# Mutating a helical minibinder against a Bacillota pseudouridine synthase

Target sequence: MERLQKVIAASGYTSRRKAEELIKQGKVAVNGIVVTELGTKVSKKDTITVNGQAIKKEEHEYYLFYKPKQVITSMHDEKGRKTVADYFTDVDKRVYPVGRLDWDTTGALIMTNDGEFANLMMHPSSHLPKIYYASLDGILLQREKRELEKGIYLDGVKTLPCEIVIRGVDEEHKTTMIAIRLIEGKNRQIKKMFEAVGHPVKRLHRLAIGDIEVTGLAPGEYRPLKIKEVRVLRAKALENKQKQAKAKKQNKKKYQAKKKISA

Starting design, an 84-residue minibinder: ERLRRRIRRLLRFRALARRLFRRFVRTGRVRAALRAFLRLFFRALALYRLSGNPSRAERVFGRFYEAFIFFELWFEDRLEREER

Predicted starting complex, target first:
Amino acid sequence: MERLQKVIAASGYTSRRKAEELIKQGKVAVNGIVVTELGTKVSKKDTITVNGQAIKKEEHEYYLFYKPKQVITSMHDEKGRKTVADYFTDVDKRVYPVGRLDWDTTGALIMTNDGEFANLMMHPSSHLPKIYYASLDGILLQREKRELEKGIYLDGVKTLPCEIVIRGVDEEHKTTMIAIRLIEGKNRQIKKMFEAVGHPVKRLHRLAIGDIEVTGLAPGEYRPLKIKEVRVLRAKALENKQKQAKAKKQNKKKYQAKKKISA
Amino acid sequence: ERLRRRIRRLLRFRALARRLFRRFVRTGRVRAALRAFLRLFFRALALYRLSGNPSRAERVFGRFYEAFIFFELWFEDRLEREER
Repeated sequence: MERLQKVIAASGYTSRRKAEELIKQGKVAVNGIVVTELGTKVSKKDTITVNGQAIKKEEHEYYLFYKPKQVITSMHDEKGRKTVADYFTDVDKRVYPVGRLDWDTTGALIMTNDGEFANLMMHPSSHLPKIYYASLDGILLQREKRELEKGIYLDGVKTLPCEIVIRGVDEEHKTTMIAIRLIEGKNRQIKKMFEAVGHPVKRLHRLAIGDIEVTGLAPGEYRPLKIKEVRVLRAKALENKQKQAKAKKQNKKKYQAKKKISA
Repeated sequence: ERLRRRIRRLLRFRALARRLFRRFVRTGRVRAALRAFLRLFFRALALYRLSGNPSRAERVFGRFYEAFIFFELWFEDRLEREER
């Protein structure tokens, strides 16, 4: 839900101040009904007309990008380093990354101009599963694997459970290859997790975000997300966010009940 | 018919990747092996794209893709040690 004058200004029709004037003058209608209240909020489903003209809704675009190594996840770099923006010069609309991958991390990165979608995907409670492939220094022990899967404390906070599969071991060069499935993505979490058990990550590749894999792309390539892919990602994130909100309410009730019982 | 030929070629590229890995281990020529593997990967990718990405081709290529990524990650570590 957005303020009506903000939506009008974002469409490029006029400035925000001018949009407020038009609303007060009764020149703006929402779903065919004239609106003069500046506090009015509208959704994407609402049809907005100004002086009888329907304002142009911004068309949202969604891309899956295979971020190559040695590329910064930003739109600008003052030092002139290669950024993800350099790979989207052929796209008319300005798209930006959803979340980040480190400079030397490769793989799946969503690019979009839909700010609401981007915020949802990045929200901590969205719990979208991500699958990574990693090479580790040393030989990962089964005990260490189980410890990481249950969760460990990083910076005073316990990591959520995850799944780790050992895909290969090179005894000669003391390297372990793994796949790991996470539903959270705190800052540098995978690297911190493995460093904490003595097996620093050497290389990291993000294969998938939800059900969306970079399989079929080469490094530096992108493709449009299918409408079904966007819908599924949004639905999963919203469902998970709602579940987390209910769980927080439940925990508050338990905590308050425990305080009443304690003498 | 075209799809069957493309799937068979994808399976052949997967087998070639395994042979390339064994050759790399035997010879230790890391940079040459990486270049050959990258050429094979991009040829396999092109064949996969020509298939129209049906579920069968996607499944076959997905296993090859996984092997390629782990192979690449392993090679990068090997290259760093060689430069020491």

The site spans several target strands and neighbouring loops. Binder helix 3 lies across target Y133, M177 and H205, with its acidic residues meeting target K69, R167, K202 and R203. Helix 2 rests against the target loop around G216 and A218.

All structures and binding changes come from a model's predictions, not from experiments. Each mutant is built on and compared with the working design, the best one so far.

## 1. W74Y/R81E

W74Y/R81E comes out ahead in the prediction and becomes the working design. In helix 3, Y74 keeps tryptophan's hydrogen bond to target D170 but loses target M177. R81 hydrogen-bonded to the target H173 backbone but sat near the like-charged K202, with which E81 forms a salt bridge. Turning repulsion into attraction plausibly helps, though neither mutation is tested alone.

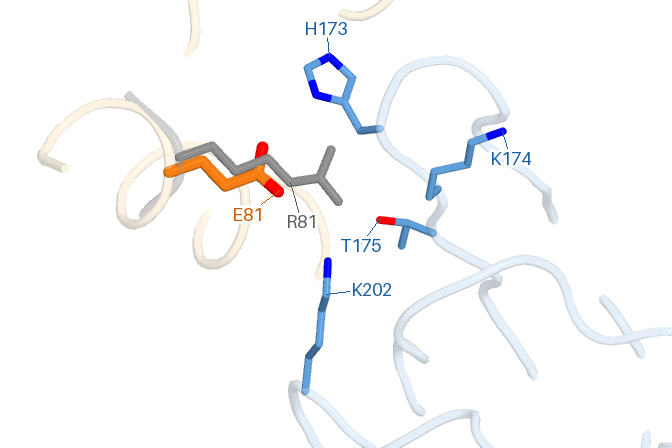
R81E near target H173 and K202, with the old side chain gray, the new one orange and target residues blue. Throughout, dashed lines are the polar contacts of just the one model drawn; the description keeps to bonds found in a majority of the models.

## 2. Y65H/D77G

Y65H/D77G is less likely to bind, by the model, which cannot place it reliably. Previously, Y65 lay against target L207, V214 and T215, while D77 hydrogen-bonded to target S135 and paired with R203. Glycine removes that charge and tends to destabilize helices, which may explain the decline.

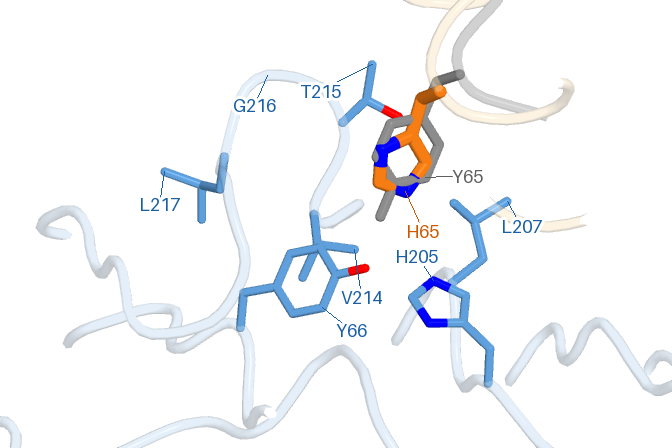
Y65H with target Y66, H205, L207 and T215.

## 3. E66I/I69V

Predicted affinity is lower for E66I/I69V. Both helix 3 positions still touch target Y133, and V69 retains target H205. However, isoleucine cannot replace E66's salt bridge to target R167, and binder E81 also loses its pairing with target K202. Weaker charge complementarity is a likely cause.

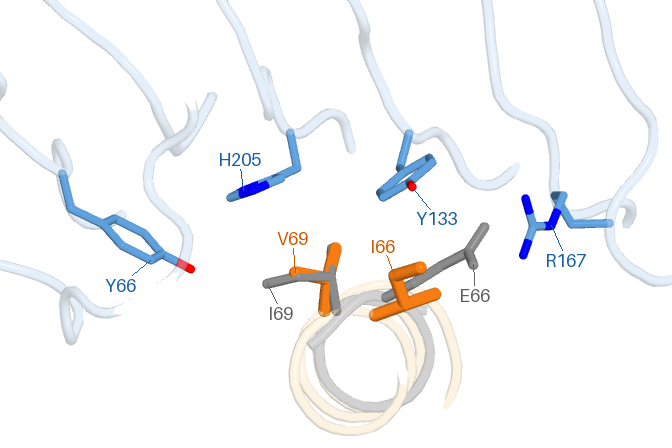
I69V and E66I with target Y133, R167 and H205.

## 4. Y65T/Y74F

Y65T/Y74F falls far behind in the prediction, and its placement is uncertain. Threonine is much shorter than the tyrosine that reached target L207, V214 and T215, and is a poor helix former. Phenylalanine lacks the hydroxyl for bonding to target D170. Either change could contribute.

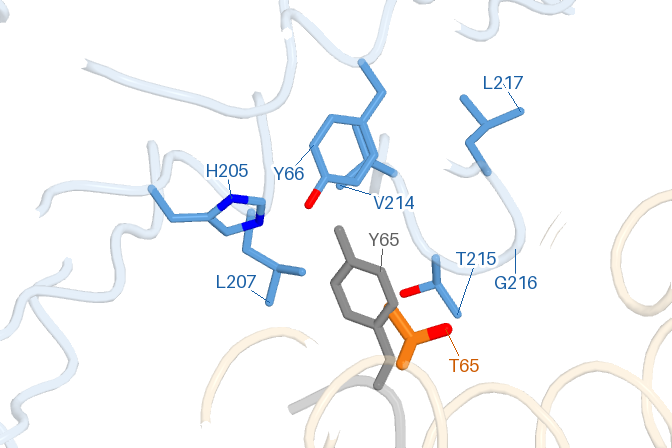
Y65T with target L207, V214 and T215.

## 5. I69V/Y74L

I69V/Y74L is predicted to bind more weakly. No dependable pose emerges, so the new contacts are unknown. Valine offers less surface to target Y133 and H205 than isoleucine, and leucine removes the aromatic ring beside target D170, so looser packing is one possibility.

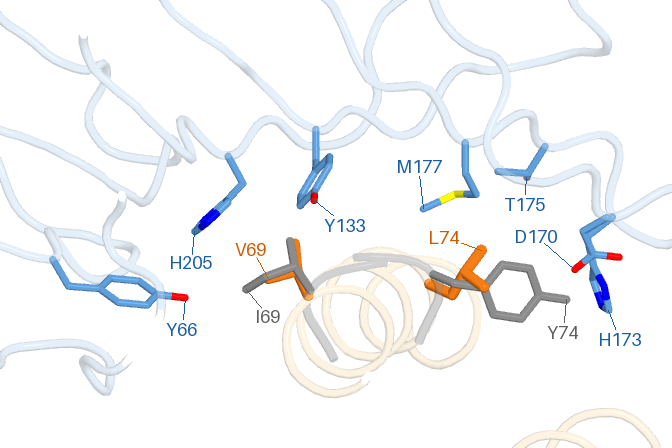
Y74L and I69V with target Y133, D170 and H205.

## 6. I69M/Y74R

With I69M/Y74R, predicted affinity is far lower, and the model settles on no clear arrangement. Arginine could in principle pair with target D170, but no benefit appears. Flexible chains may fit less well than I69 against target Y133 and H205, or Y74 against D170.

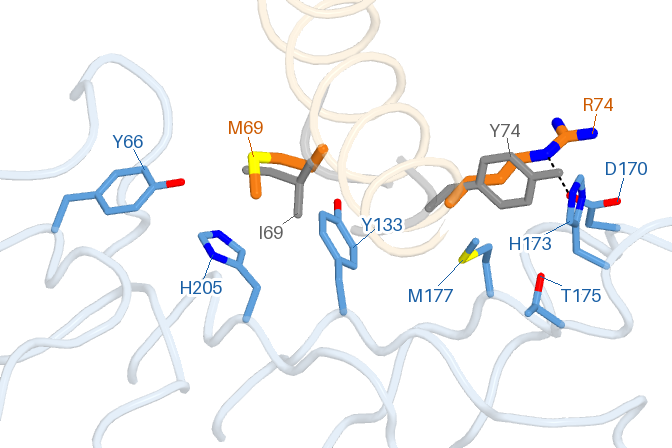
Y74R and I69M with target Y133, D170, M177 and H205.

## 7. E66K/L73K/R78N

The model rates E66K/L73K/R78N far less likely to bind and cannot position it with confidence. K66 puts a positive charge where glutamate paired with target R167. K73 adds another where leucine nestled against target Y133, M177 and R203. Both probably suit this basic surface poorly. N78 also replaces an arginine that hydrogen-bonded to target H173 and T175.

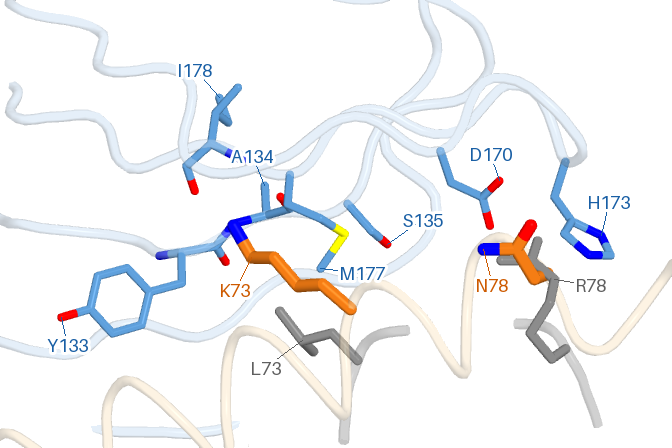
L73K and R78N, overlaid on the earlier design's pose, with target Y133, H173 and M177.

## 8. E66V/F70Y

E66V/F70Y comes out behind in the prediction. V66 stays against target Y133 but gives up the salt bridge to R167. F70 contacted target Y133, R167, M177 and I178, whereas Y70 keeps only M177, suggesting that the added hydroxyl fits poorly there.

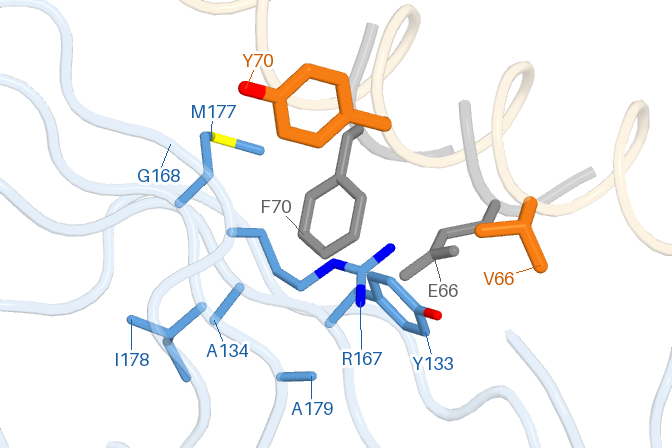
F70Y and E66V with target Y133, R167, M177 and I178.

## 9. V25H/L45T/R49L

V25H/L45T/R49L is predicted to bind far more weakly, with no trustworthy pose. V25, in helix 1, had no stable target contact. In helix 2, L45 rested on target G216, while R49 hydrogen-bonded to that residue's backbone and paired with target E221. Leucine can make neither polar interaction, so this helix may lose its anchor.

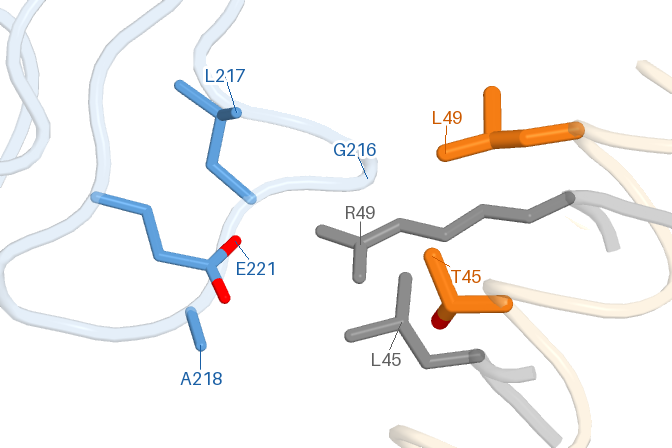
R49L and L45T with target G216 and E221.

## 10. E58R/Y65H/L73F

Predicted affinity is far higher for E58R/Y65H/L73F, which becomes the working design. F73 leaves target Y133, keeps M177 and R203, and adds A134, S135 and L204, suggesting that the larger ring covers these strands better. H65 trades tyrosine's contacts for packing against target Y66 and a hydrogen bond to H205. R58, replacing a glutamate with no lasting contact, only grazes target T215.

Elsewhere, binder F70 loses target I178, and Y74 shifts from target D170 to H173, so the D170 hydrogen bond appears dispensable. No mutation earns sole credit, but the tolerance of H65 here points toward D77G as the liability in mutant 2.

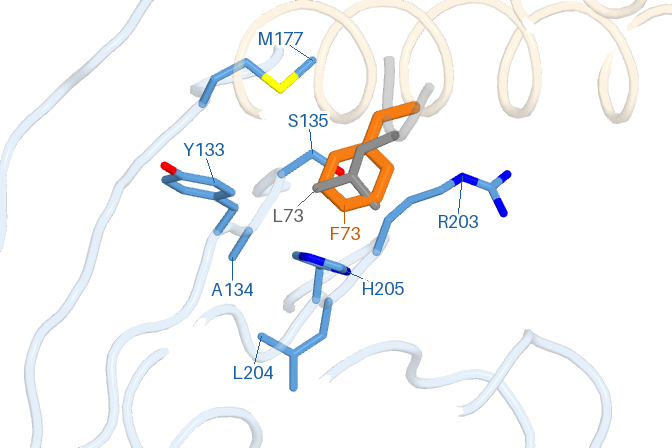
L73F with target A134, S135, M177, R203 and L204.

## 11. F42Y/Y48F/F61M

By the model, F42Y/Y48F/F61M is less likely to bind. The three positions keep their respective target partners, A218, G216 and T215. Binder L45 even gains target L217, and H65 gains target V214 and T215. The contacts do not explain the decline.

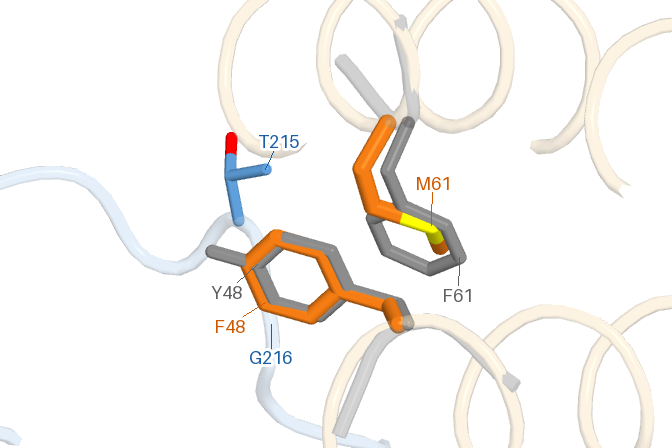
F61M and Y48F with target T215 and G216.

## 12. F41Y/R63A/F68Y

F41Y/R63A/F68Y trails the working design in the prediction. F41, in helix 2, lay against target A218 and P219, whereas Y41 merely brushes L217. Y68 gains only faint contact with target Y66 and P219, and position 63 remains without a steady partner. Lost nonpolar packing at 41 is a plausible cause.

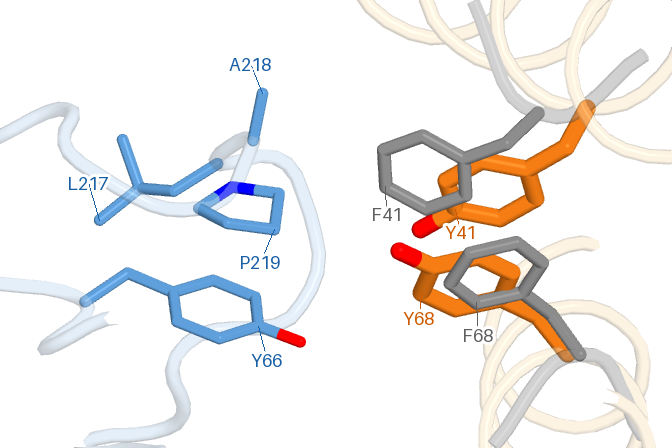
F41Y and F68Y with target Y66, L217, A218 and P219.

## 13. F61L/D77S/R78I

Predicted binding is much weaker for F61L/D77S/R78I. L61 and I78 preserve contact with target T215 and H173, respectively, and binder E81 gains a hydrogen bond to H173. S77, however, replaces salt bridges to target K202 and R203 with a hydrogen bond to K202. The missing charge probably outweighs any relief from moving R78's positive charge away from K202.

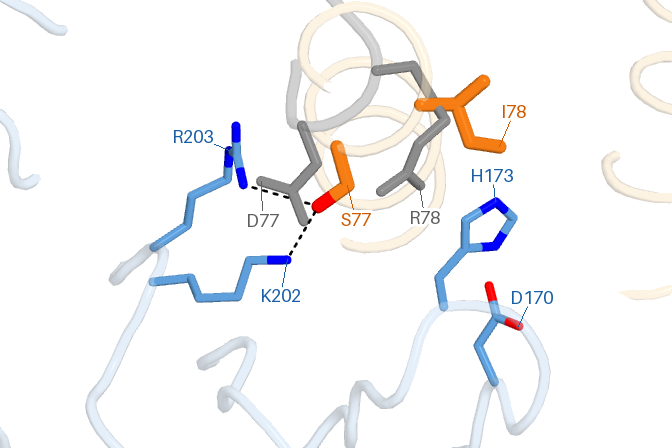
D77S and R78I with target H173, K202 and R203.

## 14. Y48F/D77L

Y48F/D77L comes out far behind in the prediction. F48 no longer holds steady contact with target G216, and L77 touches target K202 without the salt bridges to K202 and R203. Every mutant that removes D77 fares worse, supporting a role for its charge, although each carries other mutations.

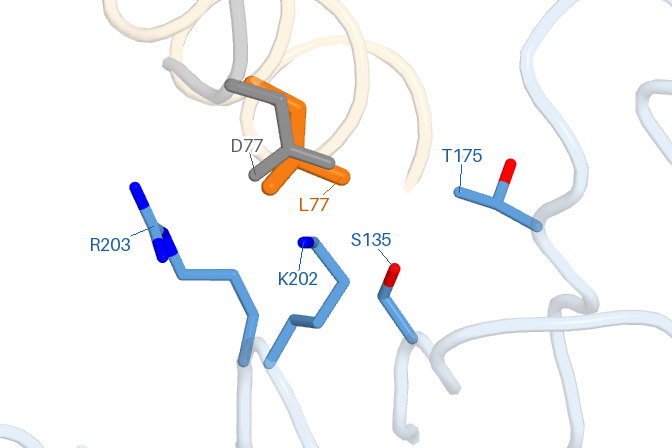
D77L with target K202 and R203.

## The final design

Mutant 10 is the best overall. It carries E58R/Y65H/L73F/W74Y/R81E and is predicted to bind far more tightly than the starting design, with a confidently modelled interface.

Final sequence: ERLRRRIRRLLRFRALARRLFRRFVRTGRVRAALRAFLRLFFRALALYRLSGNPSRARRVFGRFHEAFIFFEFYFEDRLEEEER

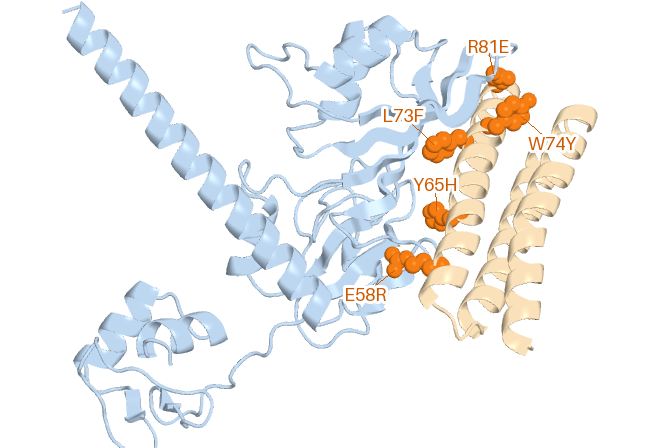
The final complex, with the target pale blue, the binder pale orange and side chains that differ from the start as orange spheres.

## What the target wants

The predictions favor a nonpolar core on binder helix 3: I69 against target Y133 and H205, F70 against Y133 and M177, and a large aromatic at 73 reaching A134, S135 and L204. Beside it, binder H65 hydrogen-bonds to target H205, and Y74 meets target H173.

Acidic side chains suit the basic rim. Binder E66 pairs with target R167, D77 with K202 and R203, E76 with K69 and R203, and E80 with R203, although E76 and E80 are never varied. At the target loop from T215 to P219, the model favors keeping binder F41, F42, L45, Y48 and F61 for packing, with R49 bonding to the target G216 backbone and E221.

Changes to avoid, judging from combined mutations, are loss of the acids at 66 or 77, lysine at 73, added hydroxyls at 41 or 70, and a nonpolar replacement for R49.